Design review: a minibinder against a Streptomyces DUF6193 protein

Target, a DUF6193 family natural product biosynthesis protein: HPPMRTREEEWNVILGEYKPPHLPDSRATEEMWRLLSAAYNNPTFRALYPSISTWSLTVSDADSFADIKDELPAVSATSGEYRVLAWPYREGVCLFLTSDPAEAVEFAAELIEARRADTSEGRP

Starting minibinder, 89 residues: SLAEEVLEILKENIAGVERLIRLYKIMLKRAKERRAAEGATEKSEQKIQLLKNTIKNLKQLLKDTKDDAAAIAAGDQERLQRVAARVMN

Co-folded model of the target and the binder:
């Protein structure tokens, strides 16, 4: 099987892309850095593979990207606010809105953990 | 057809909203258990109220989505065009 980066290595790559300074700072880059830092410090997020697209952090399980990608929440950073978004992302359902990235991460992590409990109890 | 595409999207959205309602009920149950074990605080009460309000809003969204799907399945072309613009871009 092809070699893969570990989850920790993937986090370090993404954190390094957003870590200040040396690049022209922007509000969006700073907001994303705060979100990633909070997520990296959260055990639930650290156990998952991170991905970033359009100022949003998504996470996935290494074992089954296609099987579960649509059921994990995303956290987006926009103009000083952080939104926890349900899948499908485009429906616009705002599950949680805060100016504090740590609160957004905590809420999303609780949702992920609730999903794990729901899957375990509702086994087919 | 456009109607078939929109109905598939709505079907997926319905399933997703139903799951979110279940997840929020789990989070609400856990929040109430923590309150019972540790006592109520201003923060814990605010969180419980947020969870309750979100469940209410998700239930309304579920109803609205099911109503849209039923209307489109029954041939409502004006509803189809409005919903398609919302869910397909």
């Amino acid at each position: 099987h092809p070699p893969m980066r570990t989850r920790e290595e993937e986090w370090n790559v993404i954190l390094g892309e957003y870590k200040p300074p040396h690049l022209p700072d922007s509000r969006a880059t700073e907001e994303m850095w705060r979100l990633l830092s909070a997520a990296y410090n959260n055990p639930t997020f650290r156990a998952l593979y991170p991905s970033i697209s359009t100022w949003s952090l998504t996470v996935s399980d290494a074992d089954s990207f296609a099987d579960i990608k649509d059921e994990l929440p995303a956290v987006s950073a926009t103009s000083g606010e952080y939104r926890v978004l349900a899948w499908p992302y485009r429906e616009g359902v705002c599950l949680f809105l805060t100016s504090d990235p740590a609160e957004a991460v905590e809420f999303a992590a609780e949702l992920i953990e609730a999903r794990r409990a729901d899957t375990s109890e509702g086994r087919p | 057809s456009l109607a078939e595409e929109v109905l598939e999207i709505l079907k997926e959205n319905i399933a997703g909203v139903e799951r979110l309602i279940r997840l929020y009920k789990i989070m609400l149950k856990r929040a109430k258990e923590r309150r019972a074990a540790e006592g109520a605080t201003e923060k814990s009460e605010q969180k419980i109220q947020l969870l309750k309000n979100t469940i209410k809003n998700l239930k309304q969204l579920l109803k609205d989505t099911k109503d849209d799907a039923a209307a489109i399945a029954a041939g409502d072309q004006e509803r189809l065009q409005r919903v398609a613009a919302r869910v397909m871009n």

The site is a hydrophobic patch formed by the target's strand residues Leu95 and Phe96 and helical residues Phe107, Leu111 and Ala114, bordered by charged Glu110, Arg115 and Asp118. The starting binder covers it with Leu20, Leu23, Tyr24, Ile26 and Met27 from helix 1, and Leu50 and Leu51 from helix 2. Binder Arg19, Arg22 and Lys47 form salt bridges with target Glu71, Asp118 and Glu110, respectively.

All structures and binding outcomes here come from prediction, and none is measured. Each mutant is built on and compared with the reference, the best design up to that point.

1. Arg30→His, Leu51→Trp and Met88→Tyr together are expected to weaken the complex greatly. In the reference, binder Leu51 rests against target Phe107, while Arg30 in helix 1 and Met88 in a loop only graze the target. The mutant cannot be placed reliably, so its contacts offer no explanation. Tryptophan may be too large beside target Phe107, but no mutation is tested alone. The starting design remains the reference.

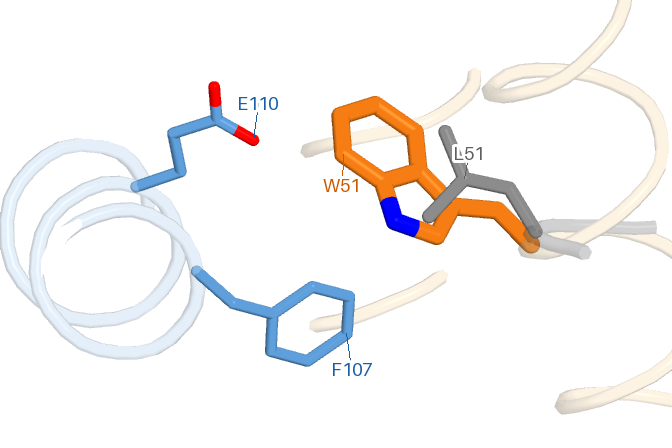
Binder Leu51→Trp, with the old side chain in gray, the new one in orange, and target Phe107 and Glu110 in blue. Dashes in these pictures mark polar contacts in a single prediction; the discussion ignores those that don't recur across predictions.

2. The mutant with Asn13→Asp, Tyr24→Asn and Met27→Ile, all in helix 1, shows a predicted affinity gain. Position 13 loses its hydrogen bond to target Glu91. Asn24 gives up the tyrosine's packing and its hydrogen bond to the backbone of target Leu95, and Ile27 keeps target Glu110 and Leu111 but leaves Phe107. Binder Leu58 now meets target Leu95, and binder Arg19 meets target Arg115. Less bulk may let the helices settle better. All three mutations enter the reference.

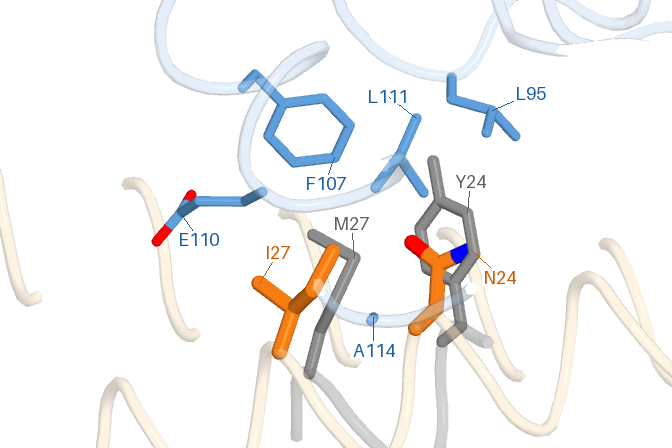
Binder Met27→Ile and Tyr24→Asn, with target Leu95, Phe107, Glu110, Leu111 and Ala114.

3. Arg30→Tyr is predicted to leave binding about unchanged. The arginine, in helix 1, brushes target Ala114 and Ala117, and the tyrosine makes no lasting contact. This position appears to contribute little, and the reference keeps Arg30.

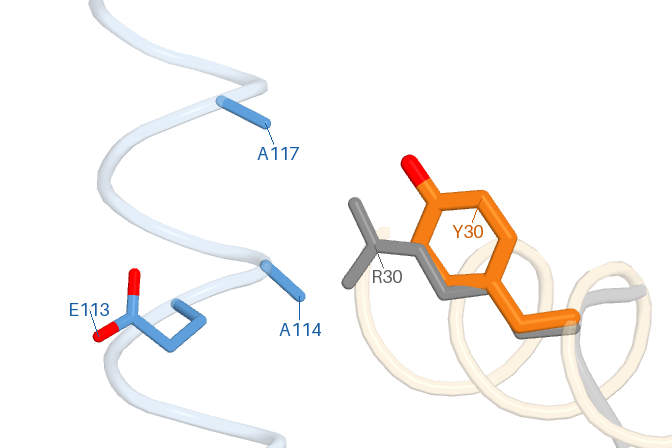
Binder Arg30→Tyr, with target Glu113, Ala114 and Ala117.

4. With Val17→Ile, the modelled interaction suffers. The valine, in helix 1, has no stable target contact, whereas isoleucine reaches Trp87 in a target loop. That added contact does not explain the loss, and Val17 stays.

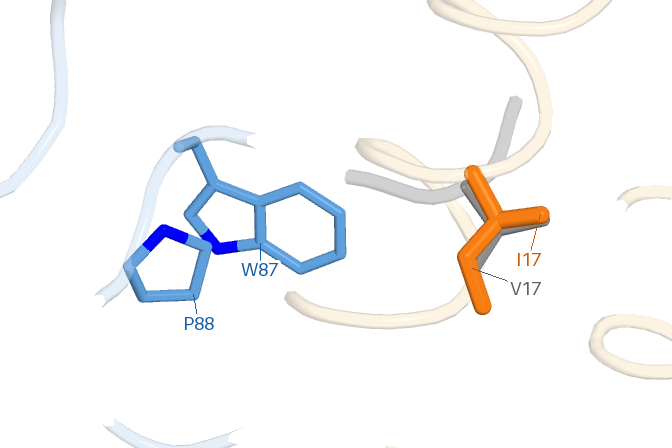
Binder Val17→Ile, with target Trp87 and Pro88.

5. Arg22→Tyr with Asn24→Leu is expected to weaken the complex. Tyr22 replaces the salt bridge to target Asp118 with a hydrogen bond and packing, while Leu24 touches the hydrophobic patch as lightly as asparagine does. A bridge from binder Arg34 to target Glu110 also disappears. Lost charge pairing is a plausible cause, though the two mutations are not separated. Neither is kept.

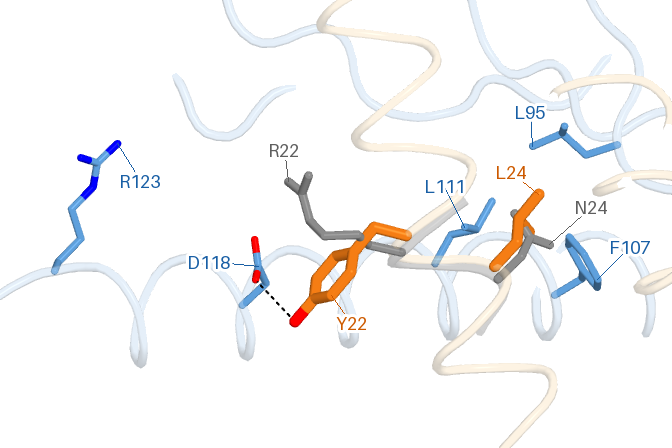
Binder Arg22→Tyr and Asn24→Leu, with target Leu95, Phe107, Leu111, Asp118 and Arg123.

6. Val17→Leu gives a predicted affinity on a par with the reference. Unlike valine, leucine skims target Tyr89, and binder Leu61 also comes against that ring. As with isoleucine, extra contact with this target loop brings no evident benefit, and Val17 is retained.

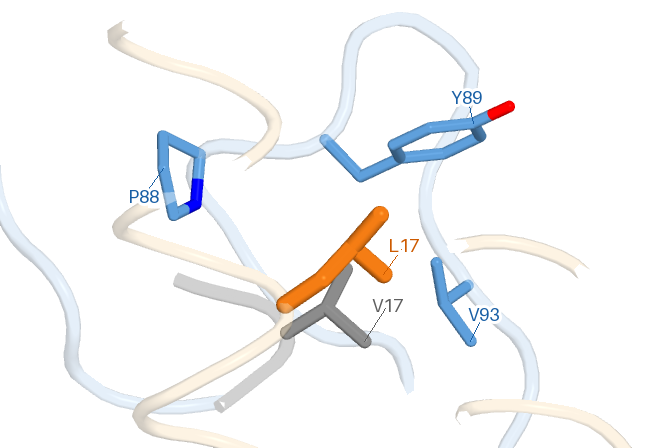
Binder Val17→Leu, with target Pro88, Tyr89 and Val93.

7. Asn24→Tyr is predicted to weaken binding sharply. The restored tyrosine turns light contact into packing against target Leu95 and Phe107 and regains its backbone hydrogen bond, but binder Leu58 loses target Leu95. This mirrors mutant 2 and suggests that the ring makes its own contacts at the expense of helix 2. Asn24 stays.

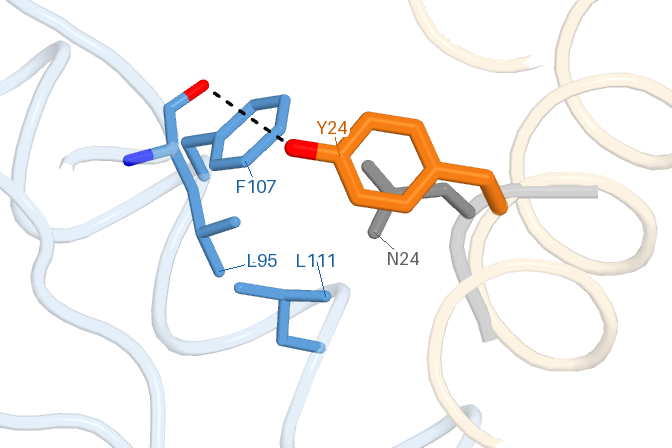
Binder Asn24→Tyr, with target Leu95, Phe107 and Leu111.

8. With Gly16→Gln and Leu23→Glu, both in helix 1, the modelled interaction suffers badly. Gln16 lies against target Trp87, where glycine has no steady contact. Glu23 keeps the leucine's packing with target Ala114 and Arg115, leaves Asp118 and forms a salt bridge with Arg115. Elsewhere, binder Arg86 meets target Glu91, and binder Arg34 loses its bridge to target Glu110. These contacts do not reveal which mutation is responsible, and the pair is dropped.

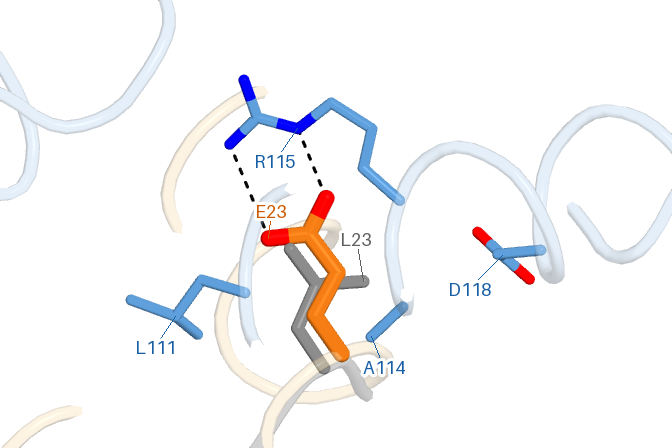
Binder Leu23→Glu, with target Leu111, Ala114, Arg115 and Asp118.

9. Leu58→Met, in helix 2, is expected to weaken the complex. Both side chains sit against target Leu95, and the mutant even adds contacts from binder Arg19 to target Asp118 and binder Leu23 to target Leu111. The contacts leave the loss unexplained, although flexible methionine may cost more to hold in place. Leu58 stays.

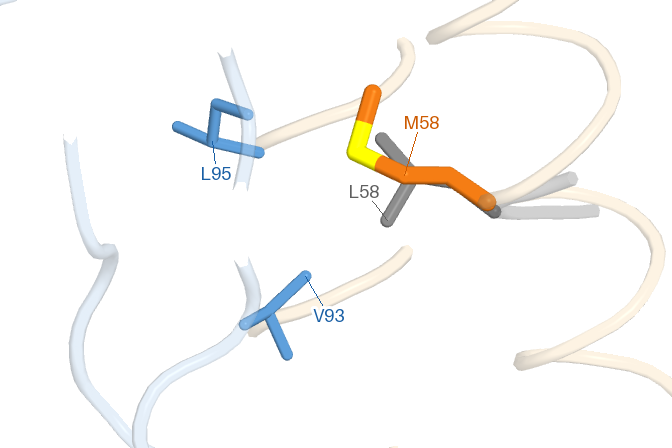
Binder Leu58→Met, with target Val93 and Leu95.

10. Arg22→Val brings a predicted affinity loss. Arginine pairs with target Asp118 while lying against the like-charged target Arg123, whereas valine scarcely reaches Asp118. Relief from that repulsion and a new contact between binder Leu61 and target Val93 apparently fail to make up for the salt bridge. The reference keeps Arg22.

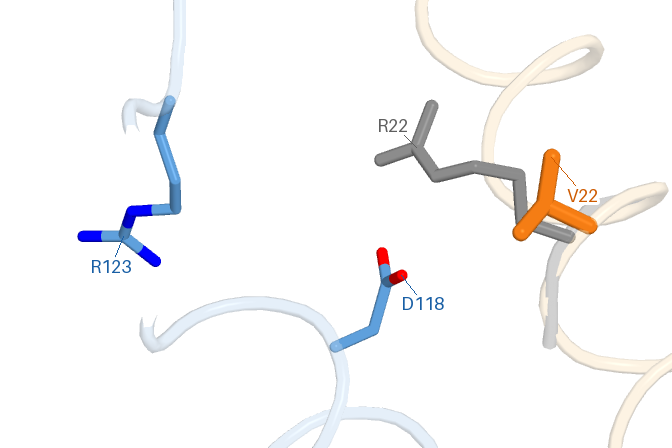
Binder Arg22→Val, with target Asp118 and Arg123.

11. Leu23→Glu alone is predicted to strengthen binding. Like leucine, glutamate lies against target Ala114 and Arg115, and its carboxylate adds a salt bridge to Arg115, which probably suits this charged border. Binder Ile26 gains contact with target Asp118, and binder Asp13 approaches target Pro88 and Glu91. Glu23 enters the reference. Mutant 8 differs from this one only by Gly16→Gln, which assigns that large loss to the glutamine, at least alongside Glu23.

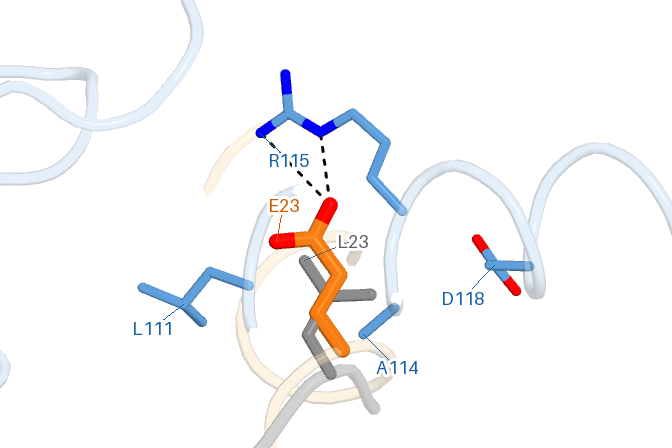
Binder Leu23→Glu, with target Leu111, Ala114, Arg115 and Asp118.

12. With Asp67→Ser, the modelled interaction is essentially unaffected. Neither side chain at this helix 2 position makes a lasting contact with the target, which fits the result. Asp67 stays.

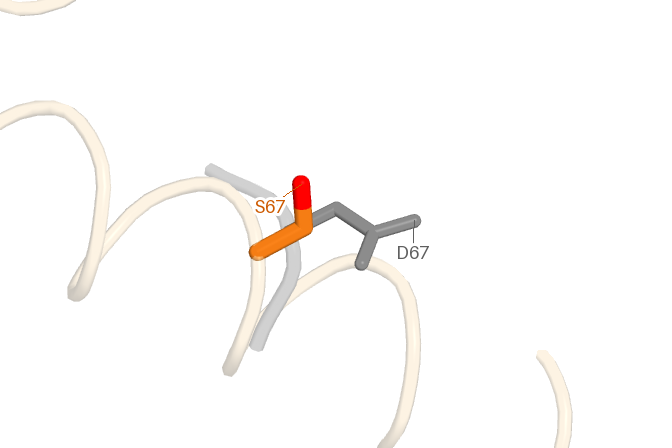
Binder Asp67→Ser, with no target residue near enough to draw.

13. Asn24→Ile with Thr54→Ile is expected to strengthen the complex. Position 24 still touches the patch only lightly. In helix 2, Thr54 just reaches target Leu95, whereas Ile54 packs against both Leu95 and Phe107. Binder Leu20 also gains target Trp87, Leu95 and Leu111, and binder Asp13 leaves the like-charged target Glu91. Replacing two polar side chains probably makes a better match to the hydrophobic surface, though neither mutation can be credited alone. Both enter the reference.

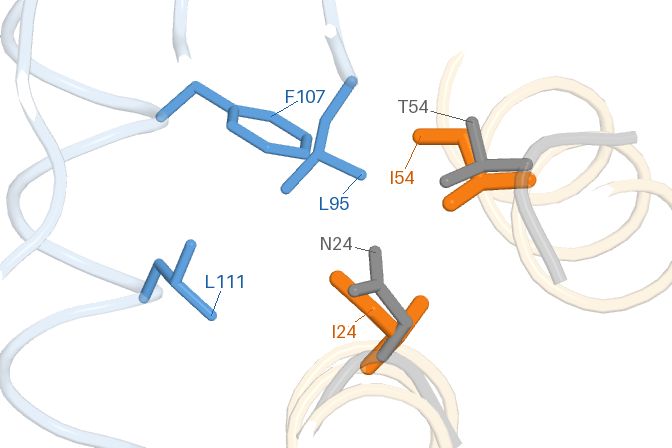
Binder Asn24→Ile and Thr54→Ile, with target Leu95, Phe107 and Leu111.

14. Gln46→Arg leaves predicted affinity about level. The glutamine, in helix 2, has no stable target partner, while arginine forms a salt bridge with target Glu103. Pairing these charges may only just repay the cost of taking them from water. Gln46 is retained.

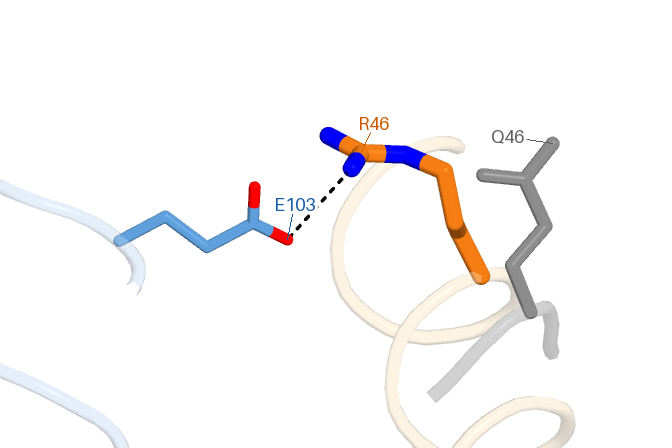
Binder Gln46→Arg, with target Glu103.

15. Leu20→Phe, Arg22→Asn and Leu50→Gly together are predicted to weaken binding greatly. Phe20 keeps target Ala86, Trp87 and Leu95 but loses Leu111. Asn22 loses the bridge to target Asp118, and Gly50 leaves target Phe96 uncovered and may also loosen helix 2. Any of these could contribute, and none of the mutations is kept.

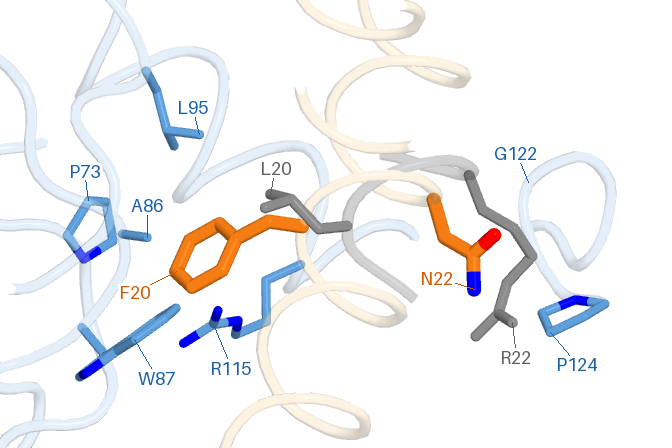
Binder Leu20→Phe and Arg22→Asn, with target residues including Ala86, Trp87, Leu95 and Arg115.

16. With Leu20→Ile, Glu23→Gln and Leu58→Phe, the modelled interaction suffers. Ile20 holds target Ala86 but loses Trp87, Leu95 and Leu111. Neutral Gln23 gives up the salt bridge to target Arg115 and the contact with Leu111, while Phe58 keeps target Leu95 and adds Val93. The losses along helix 1 probably outweigh that addition, but the effects are not separated. The reference stands.

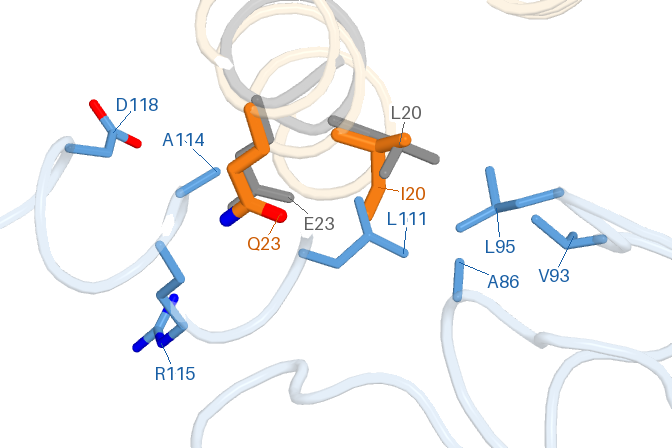
Binder Leu20→Ile and Glu23→Gln, with target residues including Ala86, Leu95, Leu111 and Arg115.

The best design is mutant 13: SLAEEVLEILKEDIAGVERLIREIKIILKRAKERRAAEGATEKSEQKIQLLKNIIKNLKQLLKDTKDDAAAIAAGDQERLQRVAARVMN

It differs from the start by Asn13→Asp, Leu23→Glu, Tyr24→Ile, Met27→Ile and Thr54→Ile, and is predicted to bind far better, with a confidently modelled interface. In this complex, binder Asp13 pairs with target Arg90, although that mutation is never tested alone.

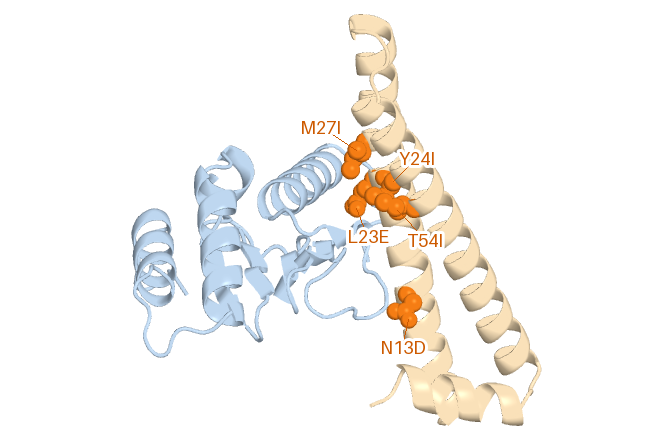
The whole final complex, with the target in pale blue, the binder in pale orange and the side chains that differ from the start as orange spheres.

The predictions favor a binder that covers the hydrophobic patch with medium-sized aliphatic side chains. From helix 1, Leu20 spans target Ala86, Trp87, Leu95 and Leu111, while Ile26 and Ile27 lie along the target helix. From helix 2, Leu50, Leu51, Ile54 and Leu58 cover target Phe96, Phe107 and Leu95. At the border, the predictions favor a positive binder residue 22 for target Asp118 and a negative residue 23 for target Arg115. Binder Arg34 and Lys47 also pair with target Glu110, though neither is varied.

On the binder, the predictions disfavor tyrosine at 24, glutamine at 16, isoleucine at 17, methionine at 58 and removal of Arg22. New contacts with the target's Trp87–Tyr89 loop or Glu103 are not enough in themselves. The favored side chains appear to be those that let both binder helices rest on the patch together.